# Binding the strands and loops of a phage tail fiber protein

How can a small protein hold a surface where greasy side chains, charges and exposed backbone lie side by side? Burying carbon is generally favorable, but each polar group taken from water needs a new partner. A site on a phage tail fiber protein posed this problem for a 66-residue minibinder. All structures and binding outcomes here were predicted by computation, not measured.

Target sequence: MPLTNYEANKYINDRIKANLYVGLLKEDPGYDGDASSEVTAGEYNRQAITFIDPSTGITQNNADIEYETAASNWGTVKYVALFDASAGGNLISYSKLNYEREIRSADKYKIPAGFNIFEIR

Starting binder: DEEEDLEELKEIARELAEEALREGEDMKPKRVELKSGKRYRVTVWKRDGRYLLYASEPGNQAVRLN

Co-folded model of the target and the binder:
């Protein structure tokens, strides 16, 4: 039984009211939400994310998301992941980058507004 | 083929923004299938008096069309 747009938007609205964070992954987390490939560096932290009000079961981030300048090589990022905590917690959703991004020392990584889609079909 | 898909997406996004404007909606998504058979999510979002246009393949981040 697929959800109507009314119910999908209600569920998304309830979820996005919580404090949500975006982390960077080097490998596919899969449906089980395997976060073991997340970047590990002293200056790396998940960043807070906020969303536009949902429409038709879809939303996207309403602001740029900026990470600290890298002080070491973070590796090649392939996915972004939505978490319910700034550390630990649960992986809720994820998206593949259109182009893999190698993040080296002195690089500054930013996700522009609108790039992170969160949807319920 | 990819060049045609991009132009098709831009046309769809522009039409979607016109619909959003007429309906007074700041944000409007549409799931589409292109002539190539590829499926996309197209979104338009009004910010600072203008509609920003986006498209994404399923499972991917979006790209800005304008």
């Amino acid at each position: 039984m697929p959800l109507t747009n009314y119910e999908a938007n209600k569920y998304i609205n309830d979820r996005i009211k919580a404090n949500l964070y975006v982390g960077l992954l080097k490998e596919d987390p899969g449906y089980d939400g395997d976060a073991s490939s997340e970047v590990t560096a002293g200056e790396y932290n998940r960043q807070a994310i906020t969303f536009i009000d949902p429409s038709t079961g879809i939303t996207q981030n309403n602001a740029d998301i900026e990470y600290e300048t890298a002080a070491s090589n973070w590796g090649t990022v392939k996915y972004v992941a939505l978490f319910d905590a700034s550390a630990g917690g649960n992986l809720i959703s994820y998206s593949k980058l259109n182009y893999e991004r190698e993040i080296r020392s002195a690089d500054k990584y930013k996700i522009p507004a609108g790039f992170n889609i969160f949807e319920i079909r | 083929d990819e060049e045609e898909d991009l132009e098709e997406l831009k046309e769809i996004a522009r039409e979607l923004a016109e619909e959003a404007l007429r309906e007074g909606e700041d944000m409007k998504p549409k799931r589409v299938e292109l002539k190539s058979g590829k499926r996309y999510r197209v979104t338009v979002w009004k910010r600072d008096g203008r509609y920003l246009l986006y498209a994404s393949e399923p499972g991917n981040q979006a790209v800005r069309l304008n």

A script chose the mutations, making each variant from the parent sequence, meaning the best design so far. Mutated residues always belong to the binder, and the residues they touch belong to the target.

## The binder's loop and neighboring strands

The first variant combined the loop mutations N60F and A62L. Asn60 had hydrogen-bonded to target Asn98, while Ala62 lay against Phe115 and Ile117, sharing a backbone hydrogen bond with Phe115. Against the target, this form was predicted to perform far worse than the parent sequence. No reliable complex emerged. Leucine may have crowded the backbone pairing, although either mutation could have been responsible.

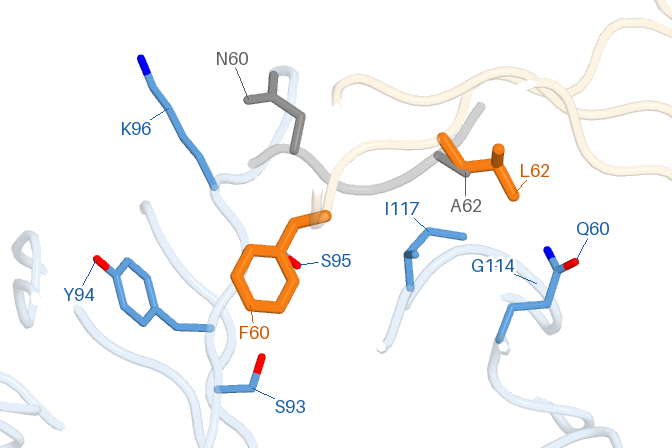
N60F and A62L overlaid on the parent's pose near target Lys96, Gly114 and Ile117, with old side chains gray, new ones orange and target residues blue. These views use one predicted model apiece and draw its polar contacts as dashes; the text counts only contacts that most of the models share.

R31K, Y54H and Q61V came next. Arg31 had touched target Ile58 and bonded to Glu119 and the Thr56 backbone, and Tyr54 had hydrogen-bonded to the Ala113 backbone. Gln61 had rested among target Val80, Leu97 and Phe115, hydrogen-bonding to Asn116. Modelled with the target, this variant seemed a far weaker binder. Its placement was uncertain, perhaps because three polar attachments were disturbed together.

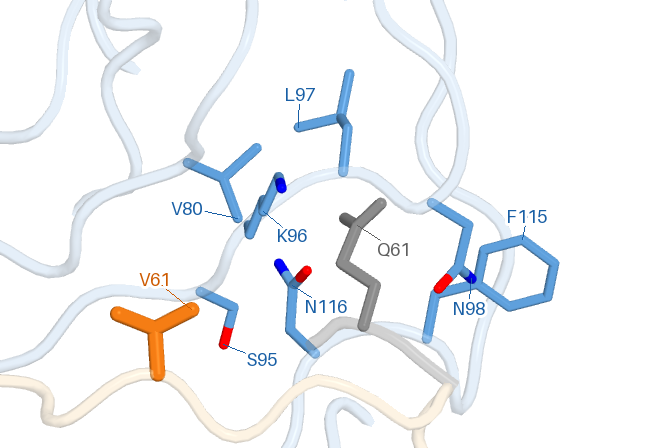
Q61V overlaid on the parent's pose beside target Val80, Leu97, Phe115 and Asn116.

M27L altered a first-strand methionine that covered target Ile52 and Ile58, while N60F again replaced the partner of Asn98. With these mutations, the binder was expected to grip far worse. It found no convincing position. Phe60 had now appeared in two such variants, which cast suspicion on it without isolating its effect.

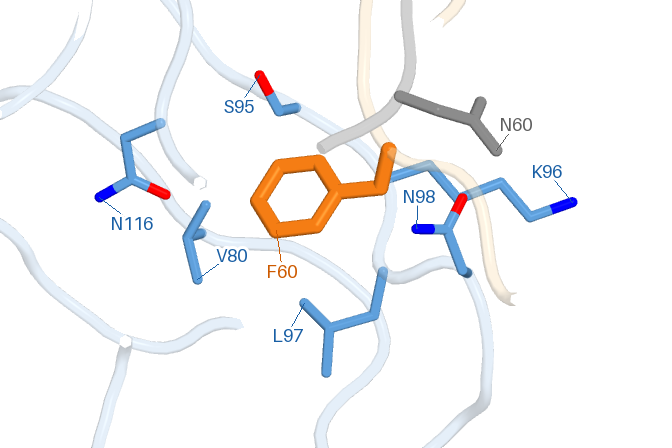
N60F overlaid on the parent's pose near target Lys96, Leu97 and Asn98.

R41F was paired with A62G. On the second strand, Arg41 had touched target Ile117 and formed a salt bridge with Glu119, and Ala62 had also leaned on Ile117. This form was predicted to perform far worse than the parent sequence, and its contacts could not be trusted. Glycine may have loosened the loop, or a rigid ring may have fitted poorly at position 41.

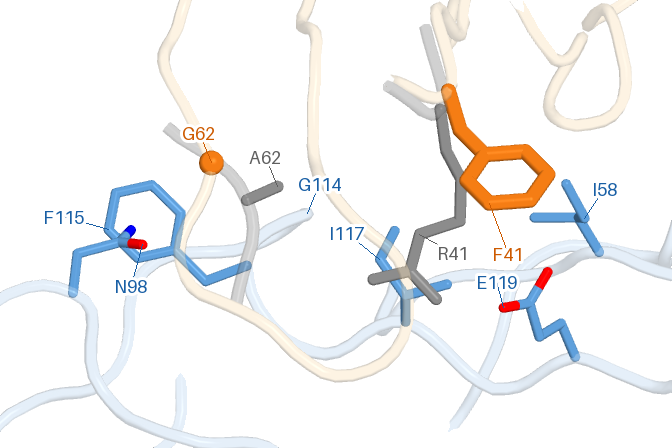
R41F and A62G overlaid on the parent's pose near target Phe115, Ile117 and Glu119.

N60R and Q61L replaced two adjacent loop amides, which had hydrogen-bonded to target Asn98 and Asn116, respectively. The modelled variant appeared to be a stronger binder and became the parent sequence. Leu61 nestled among target Val80, Ser95, Leu97 and Asn116, keeping the backbone bonds to Lys96 and Asn98. Arg60 lay against target Lys96 despite their shared positive charge, and binder Tyr54 and Arg64 gained contact with target Phe115. Leucine plausibly suited this largely nonpolar patch, though the credit belonged to the pair.

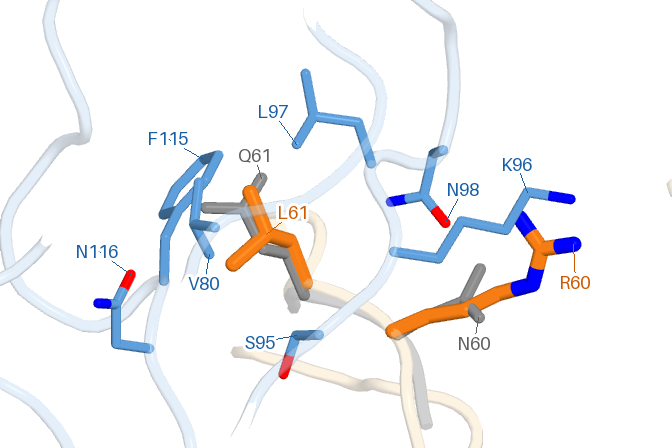
Q61L and N60R beside target Val80, Ser95, Lys96 and Leu97.

## The face of the binder's sheet

R41W, W45Y and L61T changed three contacts at once. Arg41 had paired with target Glu119, Trp45 on the second strand had spanned Ile52, Gln60, Asn62, Ala113 and Gly114, and Leu61 had met Val80 and Leu97. The predicted grip was far worse. Trp41 touched target Ile58 and hydrogen-bonded to Glu119, but Tyr45 reached only Ile52 and Asn62, and Thr61 left Val80 and Leu97. The backbone bonds at position 61 survived, suggesting that they could not make up for lost nonpolar contact.

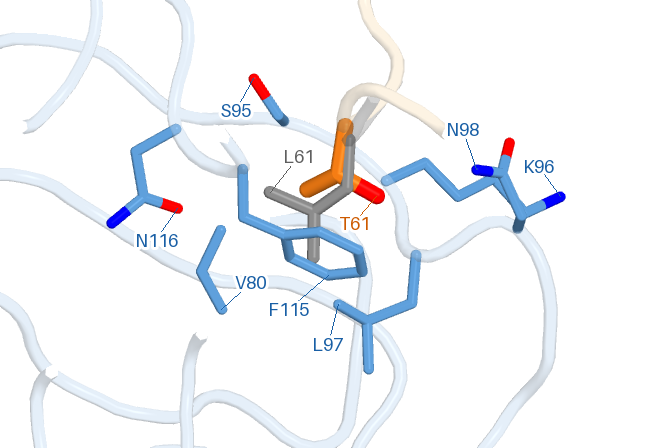
L61T beside target Val80, Lys96, Leu97 and Phe115.

P29L replaced a first-strand proline resting on target Ser55 and Ile58. Its companion, Y54F, removed the third-strand hydroxyl that bonded to the target's Ala113 backbone. In the prediction, this form performed far worse than the parent sequence. Leu29 retained only Ile58, while Phe54 met target Gln60 and Gly114 but no longer Phe115. Proline restricts the backbone, so its loss may have shifted the sheet, although the two effects could not be separated.

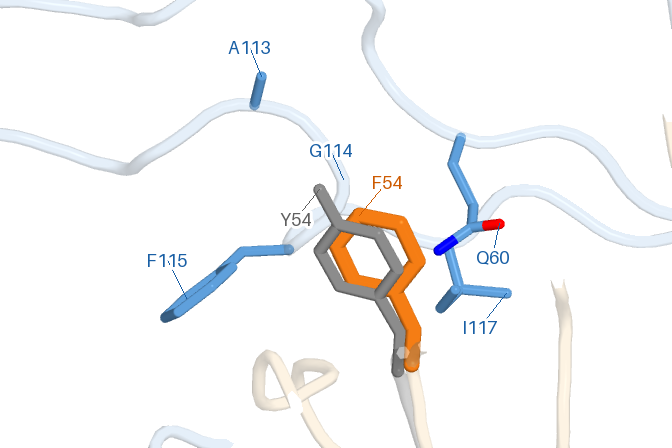
Y54F near target Gln60, Ala113, Gly114 and Phe115.

P29L was then combined with W45F, changing the same proline and the tryptophan that stretched from target Ile52 to Gly114. Modelled in complex, this variant looked a much weaker binder. Leu29 touched only Ile58 and Phe45 only Ile52, while binder Arg31 slipped off target Ile58. As the mutation common to both setbacks, P29L was the likelier cause.

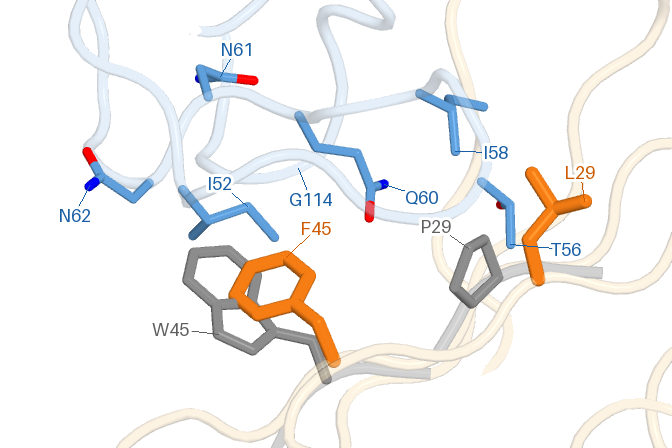
W45F and P29L near target Ile52, Ile58, Gln60 and Asn62.

Another variant carried E3Y, R41I and W45F. Glu3, in the first helix, had no lasting target contact, Arg41 had its salt bridge to Glu119, and Trp45 covered the patch around Ile52. With these mutations, the binder was predicted to grip better, and all three were carried forward. Ile41 lay across target Ile58, Ile117 and Glu119, Phe45 met Ile52, Gln60 and Asn62, and Tyr3 made no steady contact. A compact hydrophobic group between two target isoleucines may have been worth more than the salt bridge, especially as binder Arg31 still paired with Glu119.

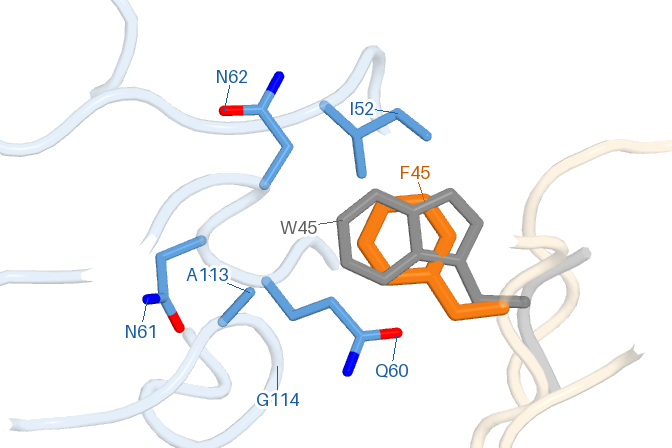
W45F beside target Ile52, Gln60 and Asn62.

## Around target Lys96 and Phe115

R60A shortened the side chain lying along target Lys96, and A62I enlarged the one facing Phe115 and Ile117. Against the target, this form was computed to perform far worse than the parent sequence. No dependable arrangement was found. As with A62L, the added bulk may have kept the two backbones apart.

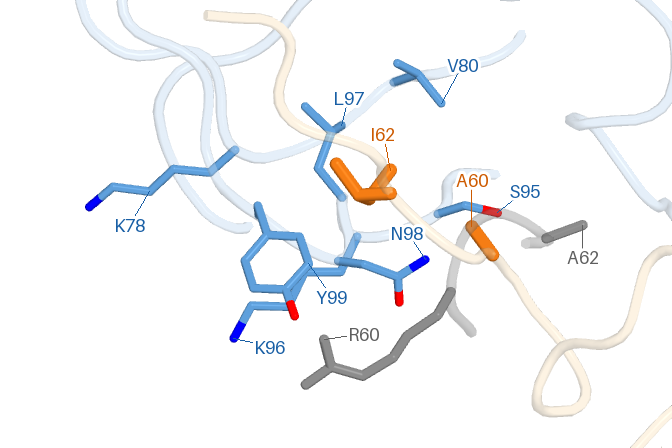
A62I and R60A overlaid on the parent's pose near target Lys96, Leu97 and Asn98.

Y54W, R60K and L61G were tried together. Tyr54 had contacted target Ala113, Gly114 and Phe115, Arg60 had touched Lys96, and Leu61 had covered Val80 and Leu97. The modelled variant seemed a far weaker binder. Trp54 reached target Pro112 but lost the Ala113 bond, Lys60 only grazed the surface, and Gly61 kept just its backbone bonds. Binder Arg47 gained a salt bridge to target Asp64, apparently too little to offset changes such as the loss of leucine's side chain.

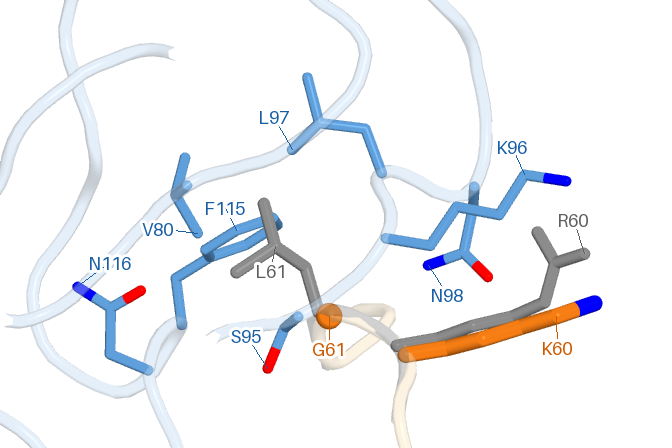
L61G and R60K beside target Val80, Lys96, Leu97 and Asn98.

Next came R31A, R47Q and A62I. Arg31 had bonded to target Thr56 and Glu119 while touching Ile58 and Arg121, Arg47 had merely brushed Ala113, and Ala62 had paired with Phe115. The binder's expected grip was far worse, and no credible complex formed in the model. Both the loss of Arg31's network and crowding at position 62 were plausible causes.

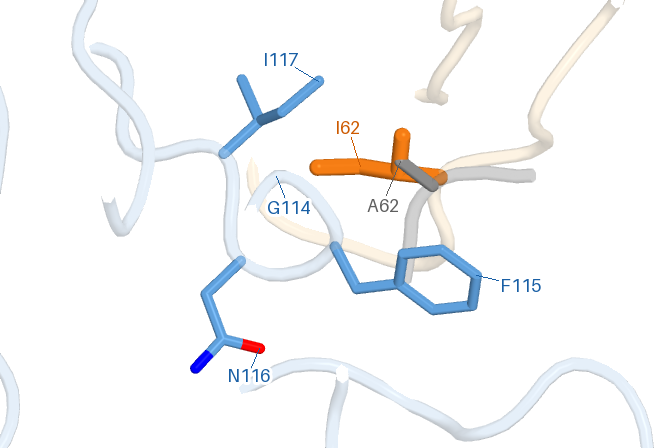
A62I overlaid on the parent's pose beside target Gly114, Phe115, Asn116 and Ile117.

## The aromatic positions and their neighbors

M27W and F45L changed two residues that shared target Ile52 and Gln60, while R60E reversed the charge beside Lys96. This form was predicted to perform on a par with the parent sequence, which was retained. Trp27 spread over target Ile52, Pro54, Ser55, Ile58 and Thr59 and hydrogen-bonded to Gln60. Leu45 and Glu60 scarcely reached the target. The larger residue at position 27 may have compensated for the smaller one at 45.

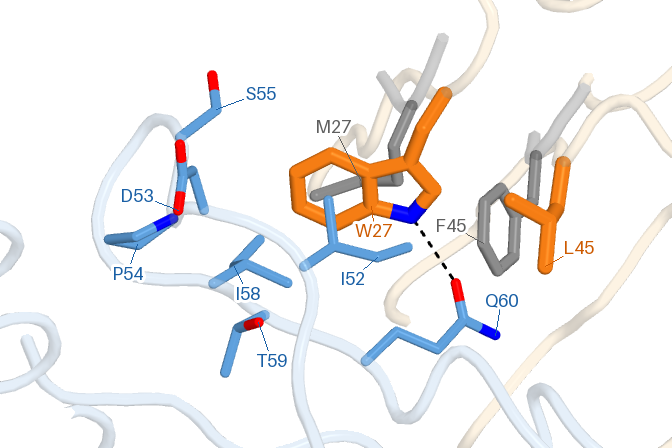
M27W and F45L near target Ile52, Pro54, Ile58 and Gln60.

R47E reversed a second-strand charge at the fringe of target Ala113, and Y54F removed the hydroxyl bonded to that residue's backbone. Modelled with the target, this variant appeared a stronger binder and became the parent sequence. Glu47 remained peripheral, Phe54 kept Gly114 and Phe115, and binder Leu61 traded target Val80 for Phe115. These contacts did not explain the gain. They did suggest that the hydroxyl was dispensable, strengthening the earlier case against P29L.

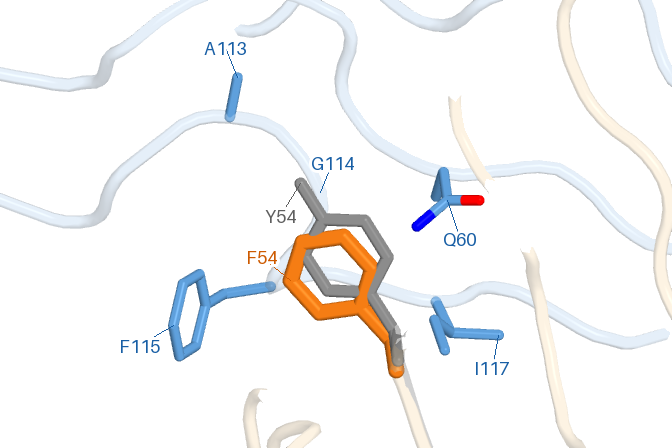
Y54F beside target Ala113, Gly114 and Phe115.

E47K and F54T revisited those positions, where Glu47 had skimmed target Ala113 and Phe54 had covered Gly114 and Phe115. With this pair, the binder was predicted to grip far worse. Lys47 settled against Ala113, but Thr54 hardly reached the target, and binder Ile41 and Thr43 both lost target Ile117. The ring had probably helped to seat the neighboring strand as well as supplying its own contacts.

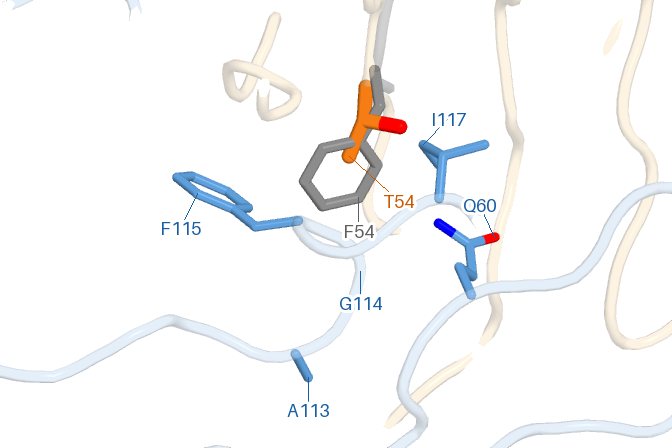
F54T near target Gln60, Gly114, Phe115 and Ile117.

M27I, F45L and R64H followed. Met27 and Phe45 had both rested on target Ile52 and Gln60, and the loop's Arg64 on Phe115. This form's computed performance fell far below that of the parent sequence. Ile27 had no lasting contact, Leu45 touched Ala113 instead, and His64 only brushed Phe115. With no larger residue at 27 to compensate, uncovering target Ile52 was a likely cost.

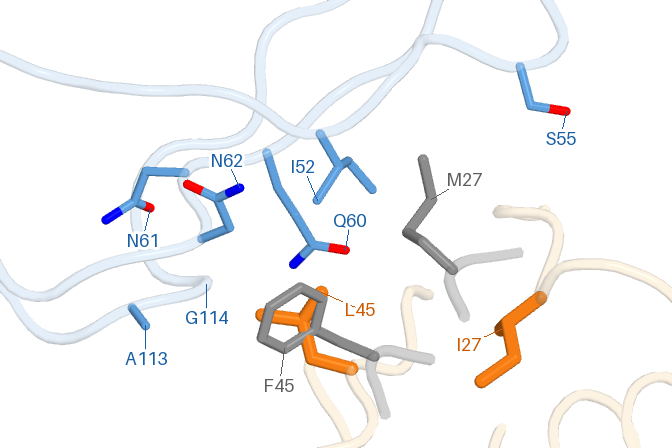
F45L and M27I near target Ile52, Gln60, Asn62 and Ala113.

M27Y and R60E replaced the methionine on target Ile52 and Gln60 and the arginine along Lys96. The modelled variant seemed a weaker binder and was not kept. Tyr27 added target Ser55, Thr59 and a hydrogen bond to Gln60, while Glu60 bonded to Asn98 rather than pairing with Lys96. Binder Thr43 lost target Ile117, but the contacts offered no clear explanation for the decline.

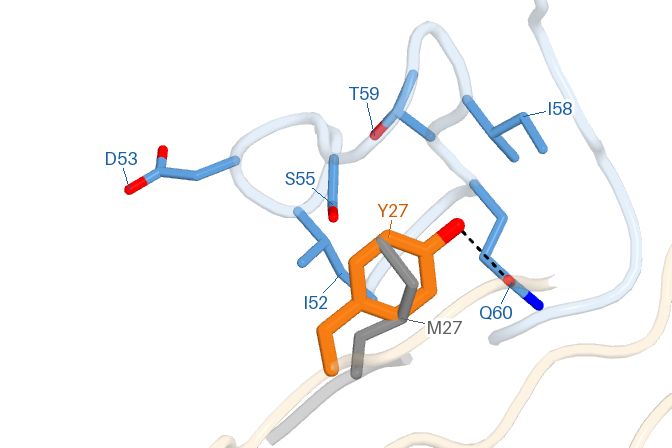
M27Y beside target Ile52, Ser55, Thr59 and Gln60.

## The whole interface

The best design carried E3Y, R41I, W45F, R47E, Y54F, N60R and Q61L. It was predicted to bind far better than the starting binder, with a confidently modelled interface.

Final binder: DEYEDLEELKEIARELAEEALREGEDMKPKRVELKSGKRYIVTVFKEDGRYLLFASEPGRLAVRLN

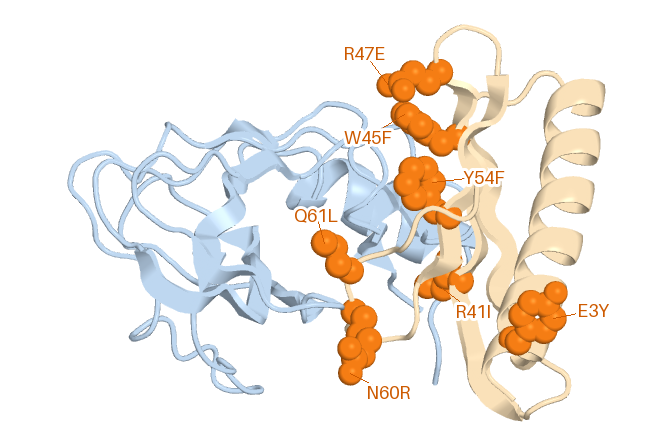
The final complex, with the target pale blue, the binder pale orange and side chains that differ from the start shown as orange spheres.

The predictions favored a binder loop that paired its backbone with the target's, through Gly59 and Leu61 to target Lys96 and through Ala62 to target Phe115. Leucine suited position 61, and every variant that enlarged or shrank Ala62 fared far worse. On the sheet, they favored isoleucine at 41 between target Ile58 and Ile117, phenylalanine at 45 beside Met27 over target Ile52, and phenylalanine at 54 against target Gly114 and Phe115. Binder Arg31 supplied polar links to target Thr56 and Glu119, and the untested Thr43 supplied one to target Gln60.

Because mutations always came in groups, these preferences remained inferences. The predictions argued against replacing binder Pro29 or Arg31, putting rings at 41 or 60, or shrinking residues 54 and 61 to threonine. Reversing the charge beside target Lys96 brought no evident benefit. Overall, they favored closely fitted nonpolar side chains around intact backbone hydrogen bonds.